Redesigning an antibody against a Campylobacterales protein

The target was a dinitrogenase iron-molybdenum cofactor biosynthesis domain-containing protein from Campylobacterales.

Target sequence: MIVFPVKTNKENASVSPLFGKAKYFAFYDGETVKIEANPYNKGSMIIDWFLSKGVDKIVIKEMGIKPFNKLKNTNIKVLYAGDDKVTTNEVIENFENNTLKLISEEELLIIVKNHKGAKAH

Starting antibody Fv, with its heavy chain (HC) and light chain (LC) each numbered sequentially: VH: QVQLQQWGAGLLKPSETLSLTCAVYGGSFSDYTYSWIRQPPGKGLEWIGEIDDDGNTYYNPSLKSRVTISVDTSKNQFSLKLSSVTAADTAVYYCARRLFEIDEVIPENWGQGTLVTVSS VL: DVVMTQSPLSLPVTPGEPASISCRSSQSYVGYDSGNVVDWYLQKPGQSPQLLIYLNSKRVSGVPDRFSGSGSGTDFTLKISRVEAEDVGVYYCMQETADIDTFGQGTKVEIK

Predicted structure:
């Protein structure tokens, strides 16, 4: 199962540039997409939530230090959504075609170090 | 402080096109959803539709054939067009901006409202 | 078509007493398999609507903690633990779905 943050709960919503403060997450099990509201305010609780749902891959644009530290203790793989705006359907298509970039721990740490509270006003 | 200001013609004849514009001041225009809501005099709120910052639109099915919402990012503006108006379209029209983020101090902003009257 | 049924439509209250407003959605799923999400608004006399609660239960900063939202599936509730005079106005629920957003009819809260 893969998960990624989305900006709205609308059909084909765009991937959120946020992670811990994203309003919604899309869960894709290989057949259907389920969009759920983020029930938490803390990134580490989000990772535990993903584990409870059987998530093994996440697709992101950014991540904070707390979810990063939690993620390191898991087998969850991190894929990069890219720099451009991308929709739910595009993420799923790219996942099915194996065209999403797998992020190494070193690359993810760079993203985390550049994190400034998840806002680009 | 972020503020939404809206304007447009307030008096229309039947069959004309309602056209309203909403501008965002004191803040960023990107990374938000923009919506239009209306309220007939003495009645409840009706969601008209929204546009996200990628240009995807979502419209109330009862209005979909007559509604266009668009964005002009160079002016920090978004607009509503409602074609073929009738007296039933008489309402106060609101624009609104909604954040994609939790834990914001002000997660949503509304315009002041514009009364649009369609003559009978 | 999604319909939000709000009850009661009129709610006279005595200051200091609790109040409860419920909303029911006609649909639990539209488009993607997303859970229904409800936001709550207050429109005070002569004002634009203001958001109180979003994503079912998250309170907007500055909204008093006497306001709480709860619910899931098709049934949602706004509670005011102790009504104050400044709480008068019309309360609306709004359901966010995969395709559209839909307001309830409104609940007029007034001091009796």
């Amino acid at each position: 199962m893969i998960v990624f943050p989305v900006k709205t709960n609308k059909e084909n919503a765009s991937v959120s540039p946020l992670f811990g403060k994203a309003k919604y997450f899309a869960f894709y099990d290989g057949e259907t997409v389920k969009i759920e509201a983020n029930p938490y305010n803390k990134g580490s609780m989000i990772i535990d939530w993903f584990l409870s749902k059987g998530v093994d891959k996440i697709v992101i644009k950014e991540m904070g230090i707390k979810p990063f530290n939690k993620l390191k203790n898991t087998n969850i793989k991190v894929l990069y959504a890219g720099d451009d705006k991308v929709t739910t359907n595009e993420v799923i298509e790219n996942f099915e075609n194996n065209t999403l970039k797998l992020i190494s721990e070193e690359e993810l740490l760079i993203i985390v170090k550049n994190h400034k509270g998840a806002k680009a006003h | 402080q972020v503020q939404l200001q809206q304007w447009g013609a307030g008096l229309l004849k039947p069959s004309e096109t309602l056209s309203l514009t909403c501008a965002v001041y004191g803040g960023s225009f990107s990374d938000y959803t923009y919506s239009w809501i209306r309220q007939p005099p003495g009645k409840g709120l009706e969601w008209i539709g929204e546009i996200d910052d990628d240009g995807n639109t979502y419209y109330n099915p009862s209005l979909k054939s007559r509604v266009t919402i668009s964005v002009d990012t160079s002016k920090n503006q978004f607009s509503l067009k409602l074609s073929s108006v009738t007296a039933a379209d008489t309402a106060v029209y609101y624009c609104a901006r909604r954040l994609f983020e939790i834990d914001e101090v002000i997660p949503e902003n509304w315009g002041q409202g514009t009364l649009v009257t369609v003559s009978s | 078509d999604v319909v939000m049924t709000q009850s009661p439509l009129s709610l006279p209250v005595t200051p200091g007493e609790p109040a409860s407003i419920s909303c029911r959605s006609s649909q639990s799923y539209v488009g993607y398999d997303s859970g229904n999400v409800v936001d709550w608004y207050l429109q005070k006399p002569g004002q634009s609507p203001q958001l109180l609660i979003y994503l079912n239960s998250k309170r907007v900063s500055g909204v008093p903690d006497r306001f709480s939202g709860s619910g899931s599936g098709t049934d949602f509730t706004l509670k005011i633990s102790r009504v104050e005079a400044e709480d008068v106005g019309v309360y609306y629920c709004m359901q966010e779905t995969a395709d559209i957003d839909t307001f309830g009819q409104g609940t007029k809260v007034e001091i009796k």

Every structure and binding outcome here was predicted from a model of the interface, and none was measured.

The first design made the replacement HC T33L in CDR-H1, which was predicted to improve binding. Threonine had only grazed target Thr8, whereas leucine packed against it, probably because the longer nonpolar side chain could span the gap. Hydrogen bonds also appeared from HC Asp52 to target Ser14, and from the backbones of HC Asp31 and Asp54 to target Lys119 and Lys85, respectively. This design became the incumbent.

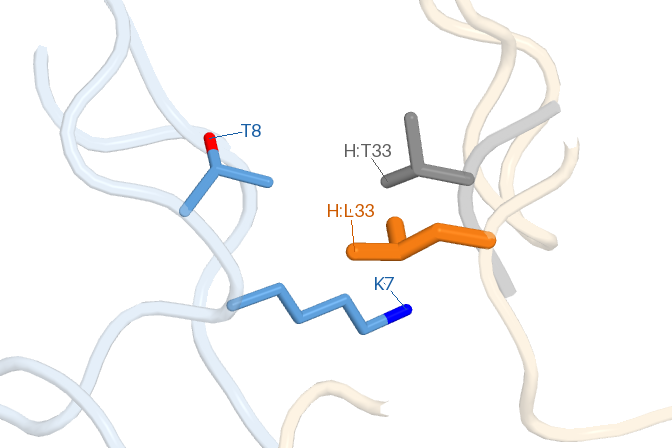
HC T33L beside target Lys7 and Thr8, with the old side chain in gray, the new one in orange and the target residues in blue. Only one of the repeated predictions is pictured each time, with dashes for its possible hydrogen bonds; the text counts only contacts that most of the models share.

Pairing HC D54E in CDR-H2 with LC E96I in CDR-L3 was disfavored by the calculation. HC Glu54 kept the salt bridge to target Lys7 and hydrogen bonded to target Ser14, but its backbone bond to target Lys85 disappeared, as did the bonds from HC Asp52 and Asn56 to that serine. LC Ile96 kept a backbone bond to target Asn9 while giving up polar contacts with target Lys23 and Tyr24. Either replacement could have been responsible, and neither was kept.

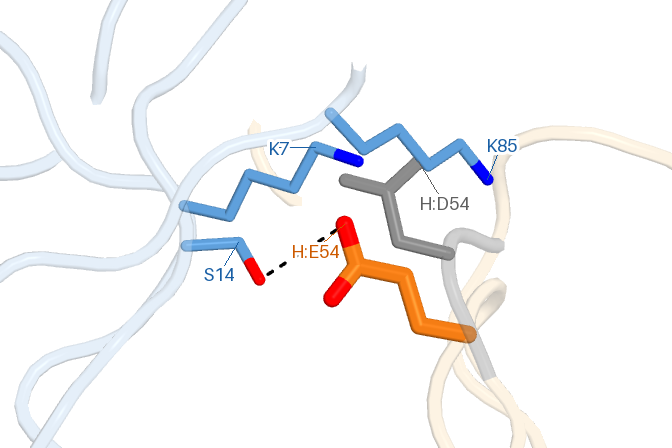
HC D54E with target Lys7, Ser14 and Lys85.

With HC D53V in CDR-H2 and LC L55D in CDR-L2, predicted affinity fell sharply. In the incumbent, HC Asp53 formed a salt bridge with target Lys7, and LC Leu55 lay against target Lys23 and Tyr24. The altered antibody could not be placed reliably, so its contacts were unknown. Removing a charge pair and putting a carboxylate into a packed site were both plausible costs. The incumbent stayed.

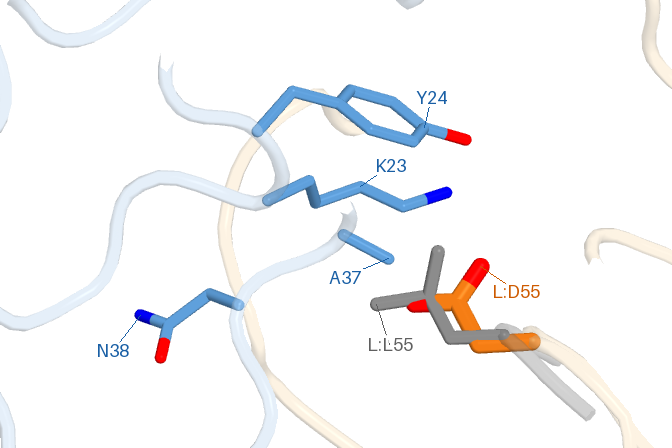
LC L55D with target Lys23, Tyr24, Ala37 and Asn38.

The next design combined HC I106A in CDR-H3 with LC D101N in CDR-L3 and was predicted to impair binding. Alanine hardly reached target His121, where isoleucine had packed, and the neutral asparagine made only a hydrogen bond to target Lys10 in place of a salt bridge. New polar contacts elsewhere apparently did not compensate, and both replacements were dropped.

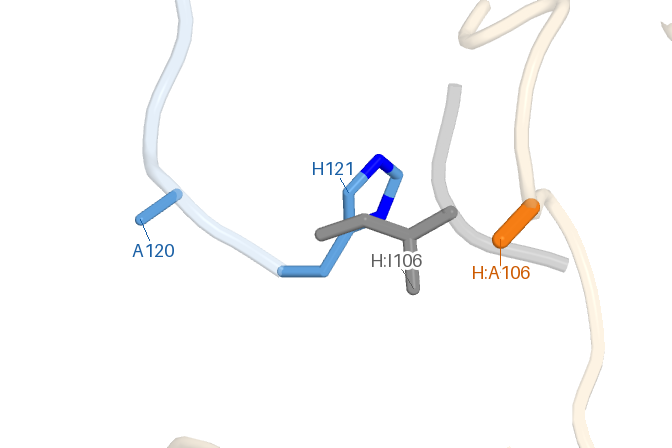
HC I106A near target Ala120 and His121.

HC E101D and I102E, neighbors in CDR-H3, left the antibody less likely to bind, by the model. Aspartate still rested against target Leu18 and Lys21. HC Glu102 retained the backbone bond to target Lys21 and the packing on target Lys23, but lost isoleucine's contact with target Asn38. It formed no salt bridge to either lysine, so it may have paid the cost of shedding water for little return. The pair was not carried forward.

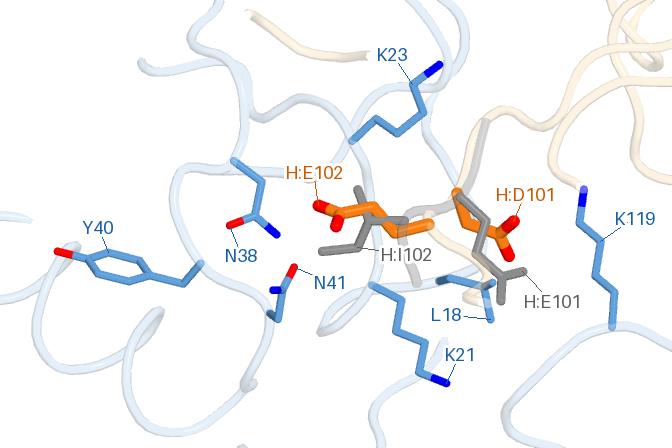
HC E101D and I102E with target Leu18, Lys21, Lys23 and Asn38.

Combining HC F100W with HC I102E was predicted to diminish binding greatly. HC Phe100 had nestled against target Lys7, Pro17 and Leu18, and HC Ile102 against target Lys23 and Asn38. No trustworthy arrangement emerged for the new complex. Tryptophan may have been too bulky, although its effect could not be separated from that of the added charge. The incumbent was unchanged.

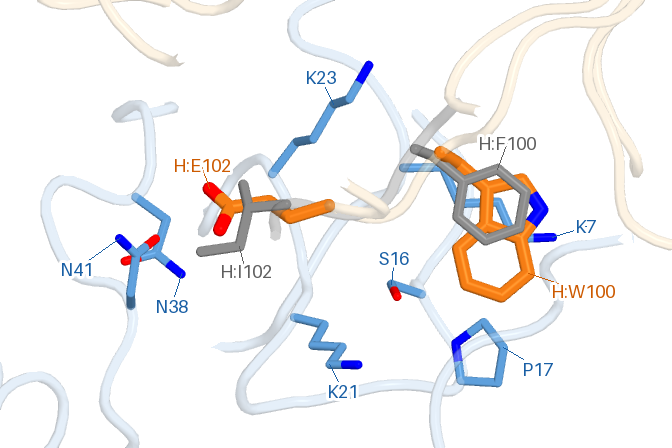
HC F100W and I102E with target Lys7, Pro17, Lys21, Lys23 and Asn38.

HC Y58R in CDR-H2, together with LC D99F in CDR-L3, was strongly disfavored by the calculation. HC Tyr58 had packed against target Lys10, while LC Asp99 sat near the like charge of target Glu11. Again the complex was too uncertain to read. Exchanging an aromatic ring for a positive charge beside a lysine could have caused repulsion, and the large phenylalanine might have fitted poorly. Both were discarded.

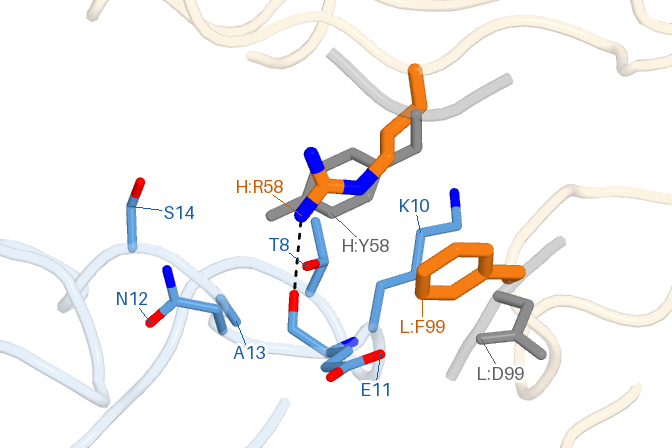
HC Y58R and LC D99F with target Lys10, Glu11 and Asn12.

The CDR-L3 replacements LC E96H and D99N were predicted to boost binding. Histidine kept the backbone bond to target Asn9, but lost glutamate's salt bridge to target Lys23 and hydrogen bond to target Tyr24. Asparagine only brushed target Lys10, yet it removed the negative charge near target Glu11. Target Lys23 also gained packing from LC Tyr54 and no longer sat close to the positive HC Arg98. Relief of repulsion may have contributed, and both replacements entered the incumbent.

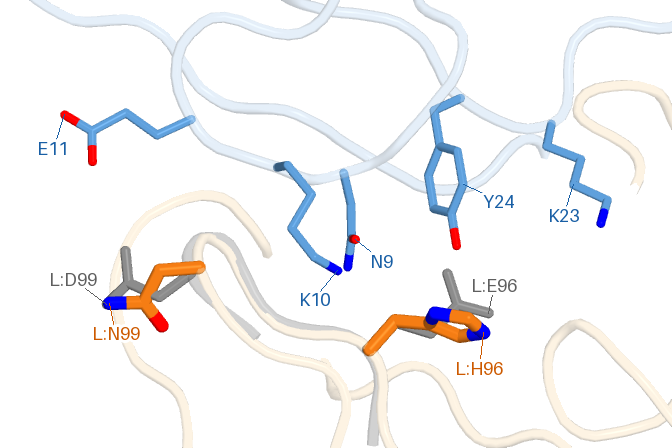
LC E96H and D99N with target Asn9, Lys10, Glu11, Lys23 and Tyr24.

LC T97S left predicted affinity essentially unchanged. Threonine's backbone bond to target Lys10 gave way to a glancing contact with target Asn9, while LC Ser34 gained a backbone bond to target Ile35 and HC Asp54 packed against target Ser14. These shifts may have balanced out, and the incumbent kept its threonine.

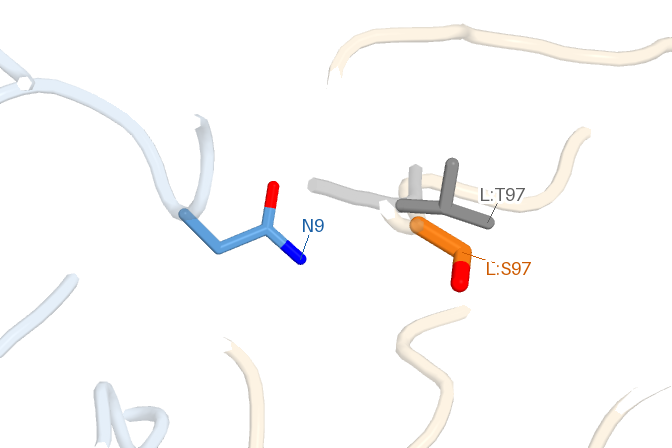
LC T97S beside target Asn9.

Predicted affinity fell when the reversion HC L33T was joined with HC F100Y. Tyrosine met target Lys7, Pro17 and Leu18 just as phenylalanine had, but threonine gave up the close packing on target Thr8. That loss agreed with the first design, though a cost from the tyrosine hydroxyl could not be excluded. Neither replacement was retained.

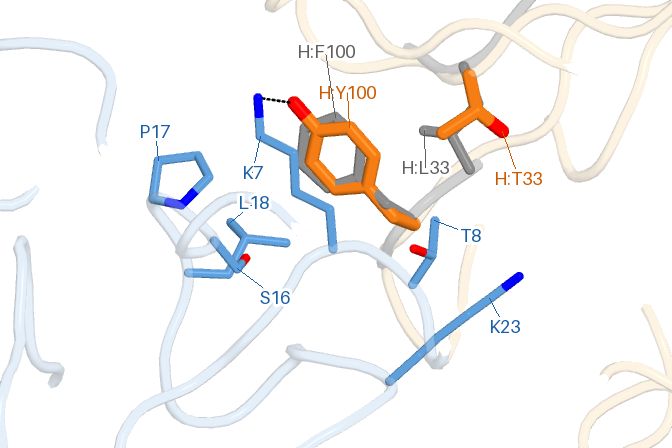
HC L33T and F100Y with target Lys7, Thr8, Pro17 and Leu18.

The single reversion LC H96E was predicted to impair binding. Glutamate recovered its salt bridge to target Lys23 and hydrogen bond to target Tyr24, while LC Tyr54 lost its packing on that lysine. Because LC Asn99 remained, this comparison isolated a benefit from histidine, which stayed. Perhaps the tyrosine packing was worth more than polar contacts that had to compete with water.

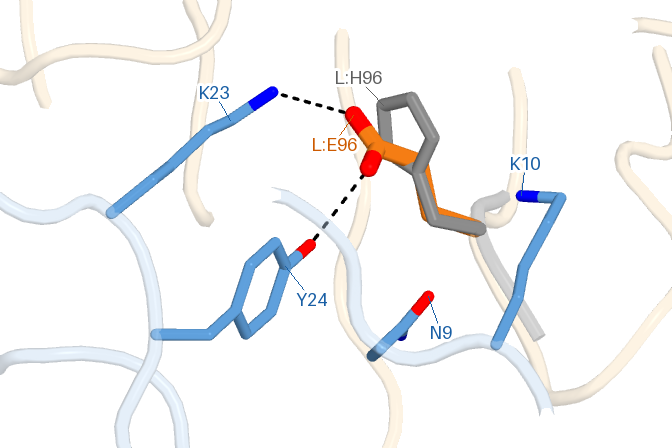
LC H96E with target Asn9, Lys10, Lys23 and Tyr24.

A design carrying HC F100Q and E101D was far less likely to bind, by the model. Glutamine touched target Lys7 but lost the ring's contacts with target Pro17 and Leu18. Aspartate stayed against target Leu18, trading glutamate's salt bridge with target Lys119 for packing on target Lys21. A polar amide was probably a poor cover for this nonpolar patch, though the shorter acid may also have mattered. The incumbent held.

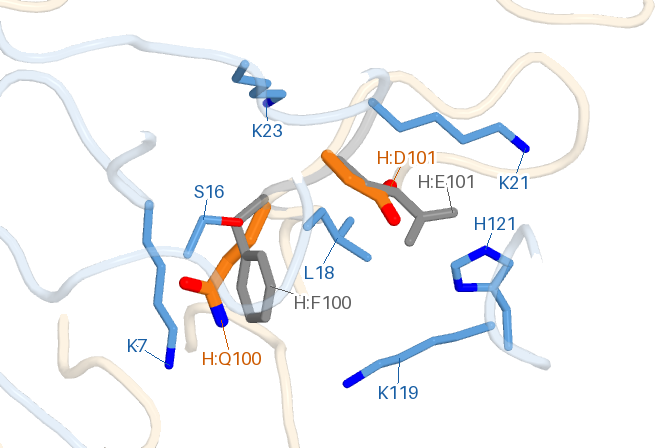
HC F100Q and E101D with target Lys7, Leu18, Lys21 and Lys119.

With LC T97S and A98P, predicted affinity rose. The two positions kept their backbone bonds to target Lys10 and Glu11, respectively. Elsewhere, LC Asp33 gained a salt bridge to target Lys53, and LC Tyr32 lost its packing on target Glu11. Since serine alone had made little difference, proline was the likelier contributor, perhaps by stiffening CDR-L3 in a suitable shape. Both replacements joined the incumbent.

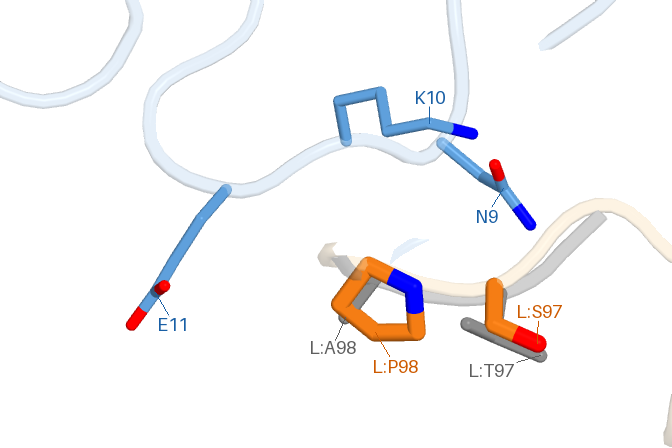
LC T97S and A98P with target Asn9, Lys10 and Glu11.

HC I106F, paired with LC Y32D in CDR-L1, was neither favored nor disfavored by the calculation. Phenylalanine packed against target His121, which isoleucine only skimmed in this incumbent. Aspartate gained a salt bridge to target Lys34, but lost tyrosine's packing on target Glu36 and Lys53 and brought a like charge near that glutamate. Gains and losses plausibly canceled, and the pair was not adopted.

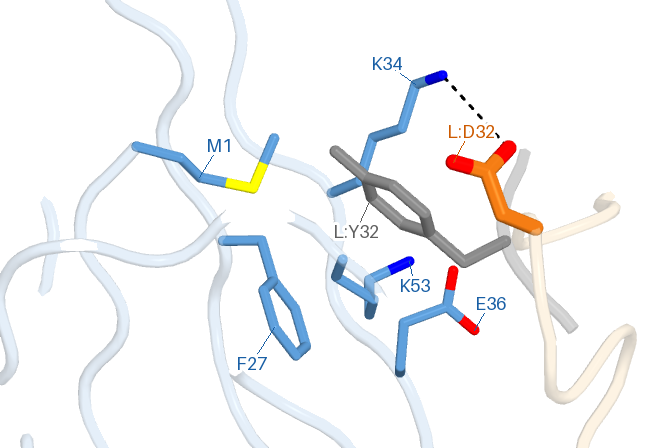
LC Y32D with target Lys34, Glu36 and Lys53.

The best design overall carried HC T33L with LC E96H, T97S, A98P and D99N, and was predicted to bind far better than the starting antibody.

Final sequence: VH: QVQLQQWGAGLLKPSETLSLTCAVYGGSFSDYLYSWIRQPPGKGLEWIGEIDDDGNTYYNPSLKSRVTISVDTSKNQFSLKLSSVTAADTAVYYCARRLFEIDEVIPENWGQGTLVTVSS VL: DVVMTQSPLSLPVTPGEPASISCRSSQSYVGYDSGNVVDWYLQKPGQSPQLLIYLNSKRVSGVPDRFSGSGSGTDFTLKISRVEAEDVGVYYCMQHSPNIDTFGQGTKVEIK

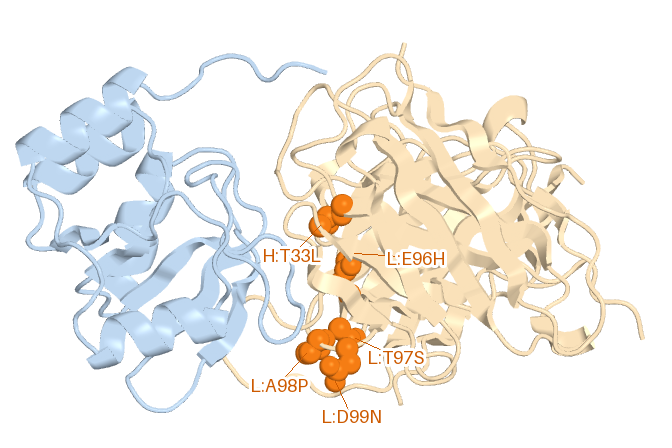
The final complex, with the target in pale blue, the antibody in pale orange and the side chains that differ from the start as orange spheres.

Against this lysine-rich surface, the predictions favored nonpolar packing supported by well-placed acids. The packing came from HC Leu33 on target Thr8, HC Phe100 on target Lys7, Pro17 and Leu18, HC Tyr58 on target Lys10, and HC Ile102 and LC Leu55 around target Lys23. The acids included HC Asp53 and Asp54 at target Lys7, and LC Asp101 at target Lys10. In CDR-L3, whose backbone bonded to target Asn9 through Glu11, the preferred combination was histidine at 96, serine at 97, proline at 98 and a neutral asparagine at 99.

The predictions disfavored designs that put charges at those packing positions, replaced HC Phe100, or removed the salt bridges of HC Asp53 or LC Asp101, although all of that evidence came from paired replacements. They also argued against choosing an acid simply because a lysine was nearby: at LC position 96, histidine was favored even though glutamate made the salt bridge.